# Designing a minibinder for a class III ribonucleotide reductase

The target is the class III ribonucleotide reductase of *Halorhodospira halochloris*, or possibly one domain of it.

Target sequence: MSAQVLRVGGMTPCSTVDFPDALAAVIYCQGCPWRCHYCHNPELLPARGENQLDWADLLAWLRRRQGLLDAVVFSGGEPTMQPGIVGAVKAVRNLGFKVGLHTAGSYPQRLQEVLAWVDWVAMDIKGEWADYPEVTGVANSAEKARESVEAVKASGVAYELRVLEGVG

Starting binder: NKRVEKIKKQIERFVPMHKEDKEEGGGYMSDEDPFVKELKKLLKKLKGFSKKERKKVKKFAEKYLKKNGFDEVWEELKNDGDIFNNR

All structures and outcomes here are computed from predicted interfaces, not measured.

## p.Phe14Met

What does p.Phe14Met do in the binder's first helix? Computed binding goes up sharply. The starting design has no reliable placement, whereas this variant docks with Met14 against target Thr16 and Leu23. Flexible methionine may fit where a rigid ring cannot. This becomes the reference, the best design so far, on which the next variant is built.

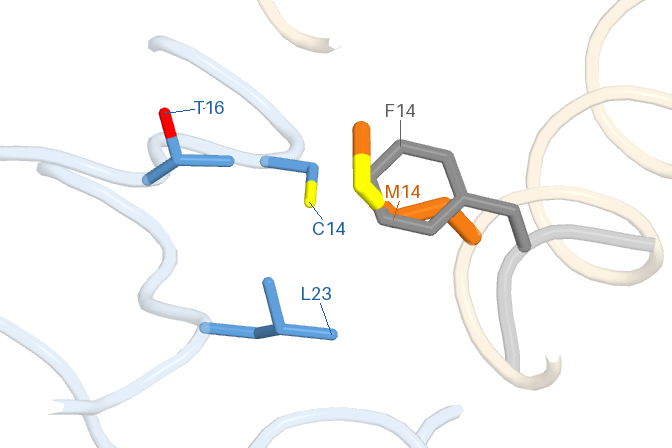
Close-up of p.Phe14Met, with the old side chain gray, the new one orange, and target Cys14, Thr16 and Leu23 blue. These views use one predicted model apiece and draw its polar contacts as dashes; the description keeps to bonds found in a majority of the models.

## p.Met29Phe, p.Pro34Val, p.Glu38Gln

How do p.Met29Phe, p.Pro34Val and p.Glu38Gln fare together? The modelled interface improves, and all three are kept. Loop residue Phe29 gains contact with target Pro13 and Cys14, and Val34 in the second helix reaches Pro13. Gln38 still touches target Cys14 but lacks glutamate's hydrogen bonds to Thr16. Added nonpolar packing may outweigh that loss, though no mutation is tested alone.

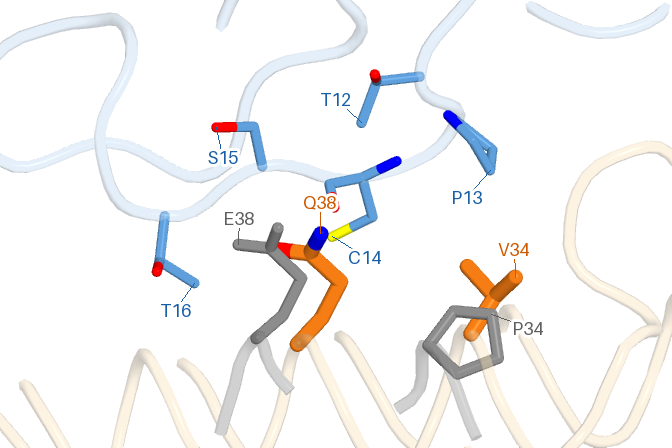
p.Glu38Gln and p.Pro34Val beside target residues Thr12 to Thr16.

## p.Glu5Arg, p.Asp21Glu, p.Val36Ala

What follows from p.Glu5Arg, p.Asp21Glu and p.Val36Ala? The variant is expected to be a weaker binder and is dropped. Binder positions 5 and 36 make no lasting target contact. Glu21, in the first helix, preserves aspartate's hydrogen bond to target Trp61 and salt bridge to Arg65. Binder Met17 loses target Cys14, but the responsible mutation is unclear.

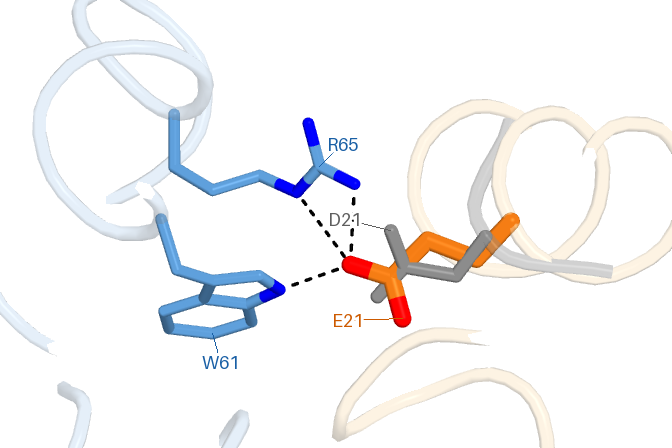
p.Asp21Glu with target Trp61 and Arg65.

## p.Lys41Arg

Does p.Lys41Arg matter in the second helix? Computed binding is essentially unchanged, so the reference stands. Lysine only grazes target Thr16, and arginine grazes Thr16 and Val17. Both are positive, and neither finds a charged partner.

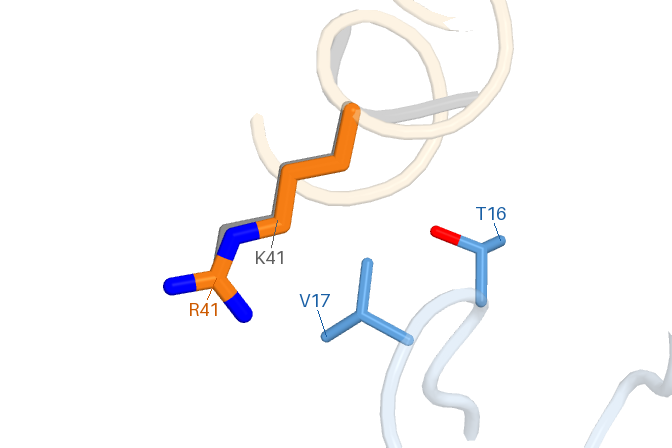
p.Lys41Arg near target Thr16 and Val17.

## p.Arg13Tyr, p.Met14Leu, p.Tyr28Phe

What happens with p.Arg13Tyr, p.Met14Leu and p.Tyr28Phe? The modelled interface deteriorates severely, leaving no dependable docking, and the variant is discarded. In the reference, binder Arg13 lies against target Leu23 and Leu68 and forms a salt bridge with Asp70, which tyrosine cannot do. That is a plausible cause, but Met14, on target Cys14, and loop residue Tyr28, on a patch including target Met11 and Trp61, change too.

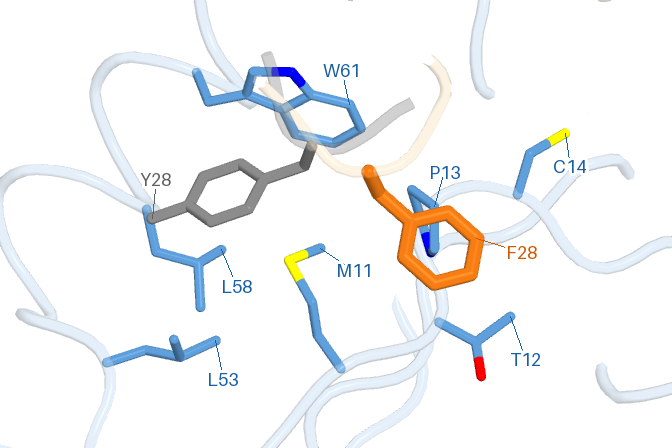
p.Tyr28Phe near target Met11, Leu53, Leu58 and Trp61, with the variant laid onto the earlier design's pose.

## p.Pro16Ile, p.Val36Ala, p.Gly48Lys

Where do p.Pro16Ile, p.Val36Ala and p.Gly48Lys lead? Computed binding goes up, giving a new reference. Unlike proline, binder Ile16 packs against target Leu68, while Ala36 and Lys48 stay clear of the target. Binder Lys6 also gains a hydrogen bond to the backbone of target Asp21. Replacing proline could steady the first helix while adding hydrophobic contact, although the mutations cannot be credited separately.

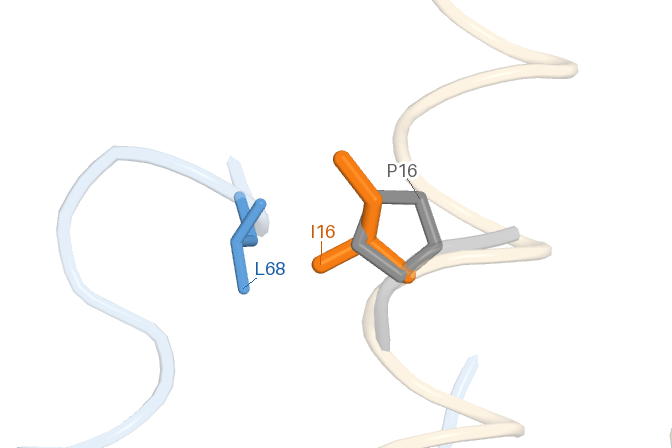
p.Pro16Ile beside target Leu68.

## p.Glu23Ala, p.Lys58Leu

Do p.Glu23Ala and p.Lys58Leu shift the prediction? The modelled interface holds about level, and neither is kept. These positions, in the first and third helices, engage no target residue before or after, which probably makes their charges dispensable.

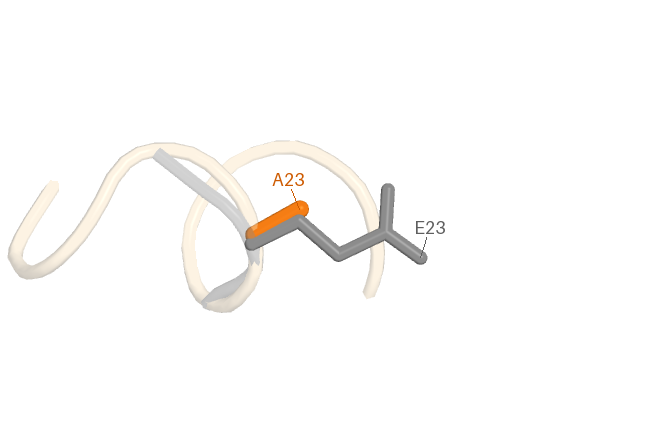
p.Glu23Ala, with no target residue close enough to draw.

## p.Leu42Phe

What is the effect of p.Leu42Phe in the second helix? A weaker binder is expected, so leucine stays. Both side chains rest on target Thr16, but with phenylalanine, binder Lys6 loses its packing and hydrogen bond with target Asp21. The bulkier ring may nudge the binder out of position.

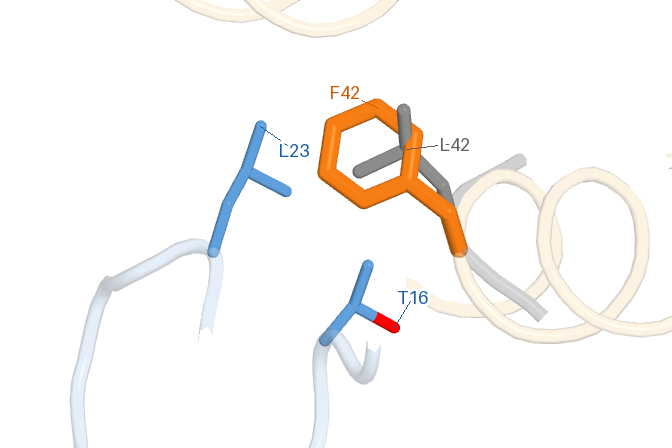
p.Leu42Phe with target Thr16 and Leu23.

## p.Gly26Lys, p.Lys67Ala

What about p.Gly26Lys and p.Lys67Ala? Computed binding hardly moves, and the reference is retained. Neither the loop position nor the third-helix position holds on to the target in either form, so relocating a positive charge between them appears unimportant.

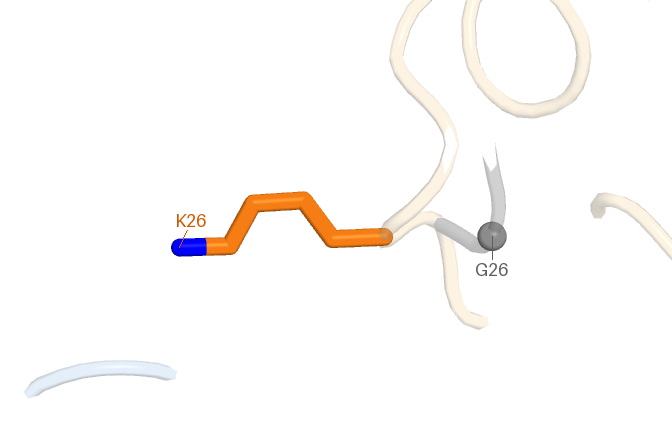
p.Gly26Lys, with no target residue within drawing range.

## p.Met17Glu, p.Tyr28Gln, p.Lys45Gln

How does the binder respond to p.Met17Glu, p.Tyr28Gln and p.Lys45Gln? Computed binding goes down steeply, no convincing placement remains, and the set is rejected. In the reference, first-helix Met17 nestles among target Cys14, Arg65, Leu68 and Leu69. Burying a carboxylate in these largely nonpolar surroundings is probably costly. However, Tyr28's packing and Lys45's hydrogen bond to the backbone of target Thr16 are also at stake.

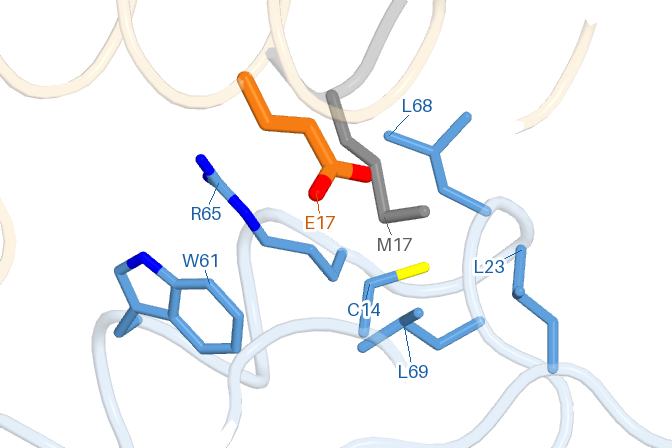
p.Met17Glu among target Cys14, Leu23, Trp61, Arg65, Leu68 and Leu69.

## p.Arg13Pro, p.Met14Leu, p.Tyr28Phe

What results from p.Arg13Pro, p.Met14Leu and p.Tyr28Phe? This variant is expected to be a much weaker binder and is set aside. Binder Pro13 still touches target Leu23 and Leu68, but arginine's salt bridge to Asp70 and hydrogen bond to the Leu68 backbone vanish. Proline may also distort the helix. Binder Leu14 loses target Leu23, while Phe28 keeps tyrosine's packing partners. Arginine's loss is again suspect, but the same two mutations accompany it.

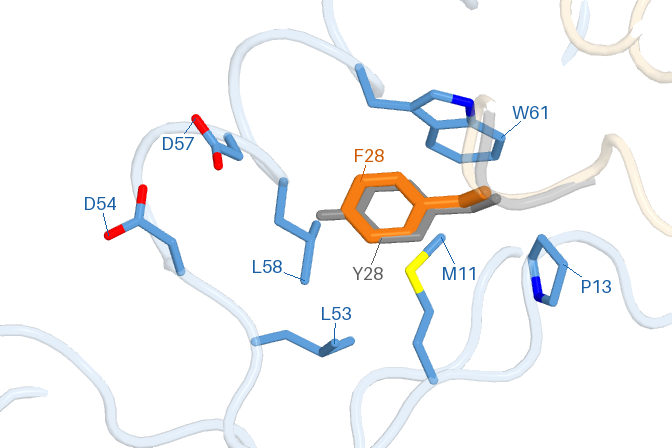
p.Tyr28Phe near target Met11, Leu53, Asp57, Leu58 and Trp61.

## p.Gln38Glu

What does the reversion p.Gln38Glu do? The modelled interface is about as good as before, and Gln38 stays. Either residue packs against target Cys14, and glutamate does not recover its earlier hydrogen bonds to Thr16. Charge seems to matter little here in this pose.

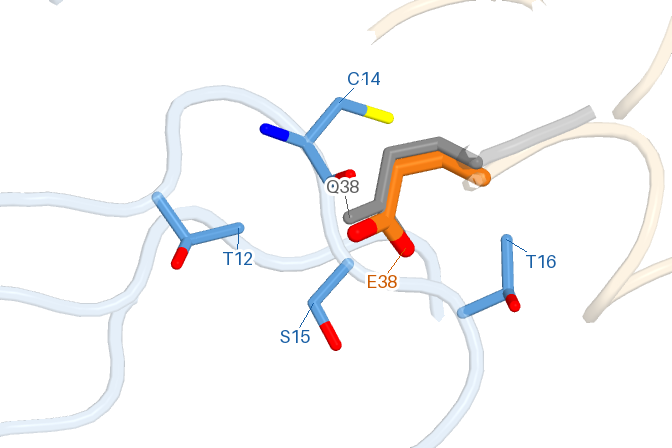
p.Gln38Glu beside target Thr12, Cys14, Ser15 and Thr16.

## p.Leu42Gln

How does p.Leu42Gln compare with the reference? Computed binding stays much the same, so it is not adopted. Glutamine rests on target Thr16 as leucine does, and binder Met14 now touches Thr16 too. Given the phenylalanine result, this position seems more sensitive to bulk than to polarity.

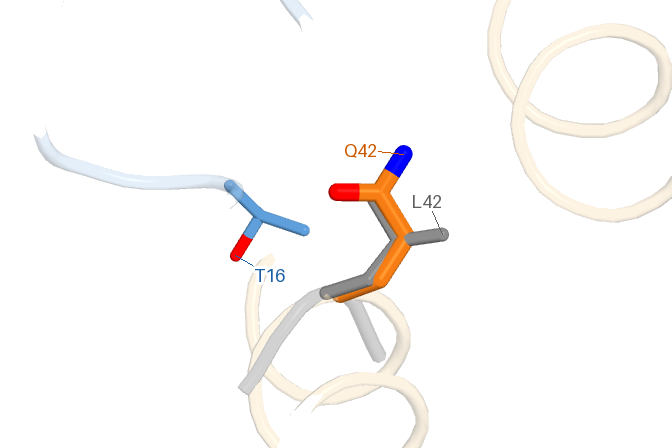
p.Leu42Gln against target Thr16.

## p.Asp21Glu, p.Tyr28Ser

What comes of pairing p.Asp21Glu with p.Tyr28Ser? The modelled interface improves, and this becomes the reference. Binder Ser28 gives up tyrosine's packing on target Met11, Leu53 and Trp61 and only brushes Pro13. Binder Glu21 packs on Pro13, abandoning aspartate's bonds to Trp61 and Arg65. Meanwhile, binder Glu24 gains a salt bridge to target Arg65, and Gln38 reaches Ser15.

Removing the ring may let the binder settle differently. Neither mutation is isolated, though, and p.Asp21Glu also appears in an earlier variant with lower computed binding.

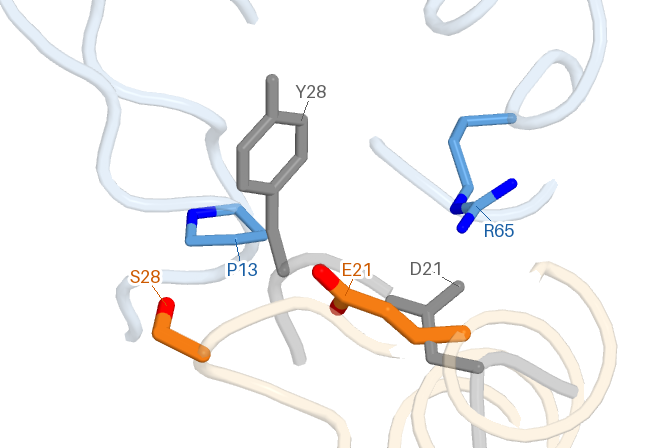
p.Tyr28Ser and p.Asp21Glu near target Pro13 and Arg65, with the old binder laid onto the new pose.

## p.Arg13Met, p.Glu20Tyr, p.Gln38Ala

What do p.Arg13Met, p.Glu20Tyr and p.Gln38Ala bring? Computed binding goes down drastically, the docking becomes uncertain, and none is kept. Methionine cannot replace Arg13's salt bridge to target Asp70, nor tyrosine Glu20's to target Arg65. Alanine lacks the side-chain amide of Gln38, which in this reference hydrogen-bonds to target Thr16. Any of these losses could contribute.

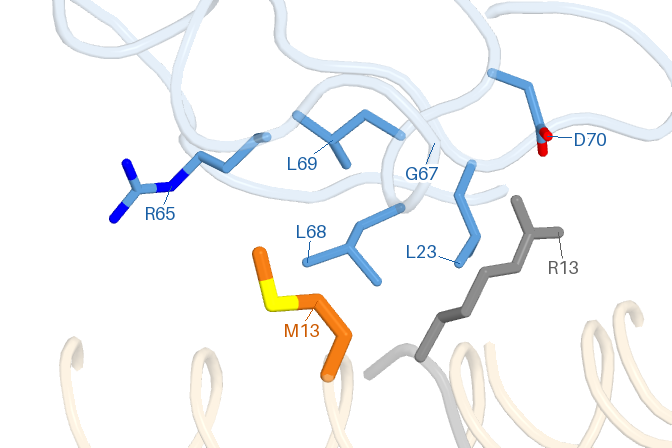
p.Arg13Met with target Leu23, Arg65, Leu68 and Asp70.

## p.Glu24Gln, p.Phe29Met, p.Lys45Tyr

How do p.Glu24Gln, p.Phe29Met and p.Lys45Tyr play out? The modelled interface deteriorates, so the reference stands. Neutral Gln24 forfeits salt bridges to target Arg64 and Arg65, Met29 loses phenylalanine's packing on target Pro13 and Cys14, and Tyr45 drops lysine's hydrogen bond to the target Thr16 backbone. Binder Glu21 swings to target Trp61 and Arg65, apparently without making up the difference.

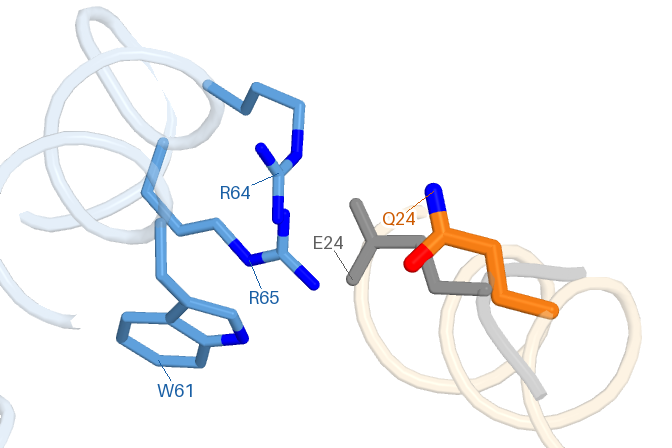
p.Glu24Gln near target Trp61, Arg64 and Arg65.

## What this target wants from a binder

The best design overall carries p.Phe14Met, p.Pro16Ile, p.Asp21Glu, p.Tyr28Ser, p.Met29Phe, p.Pro34Val, p.Val36Ala, p.Glu38Gln and p.Gly48Lys. It docks confidently and is expected to be a much stronger binder than the starting design.

Final binder: NKRVEKIKKQIERMVIMHKEEKEEGGGSFSDEDVFAKQLKKLLKKLKKFSKKERKKVKKFAEKYLKKNGFDEVWEELKNDGDIFNNR

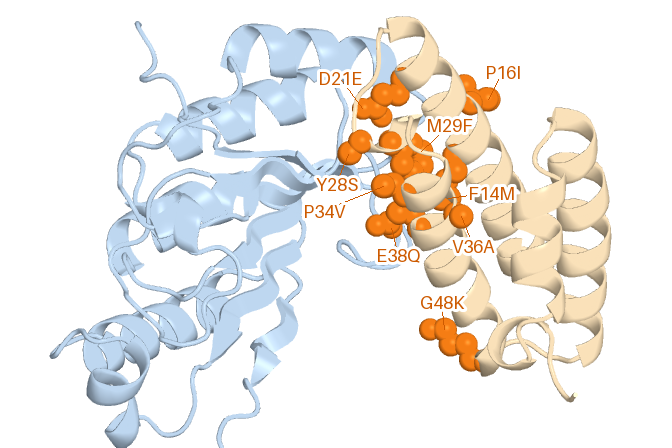
The final complex, with the target pale blue, the binder pale orange and side chains that differ from the start as orange spheres.

The predictions favor nonpolar packing bordered by complementary charges. Binder Met14 covers target Thr16 and Leu23, Ile16 and Met17 meet the patch around Leu68, and Phe29 lies on Pro13 and Cys14. Of these, only Met14's benefit is shown alone. Binder Arg13 pairs with target Asp70, while Glu20 meets Arg65 and Glu24 meets both Arg64 and Arg65. Binder Gln38 and Lys45 hydrogen-bond to target Thr16, and Lys6 to the backbone of target Asp21. A small serine suits binder position 28, at least alongside Glu21, and position 42 accepts leucine or glutamine.

The predictions argue against phenylalanine at binder positions 14 and 42. Less certainly, since these mutations come only in groups, they disfavor replacing Arg13, putting a charge at 17, or neutralizing Glu20 or Glu24.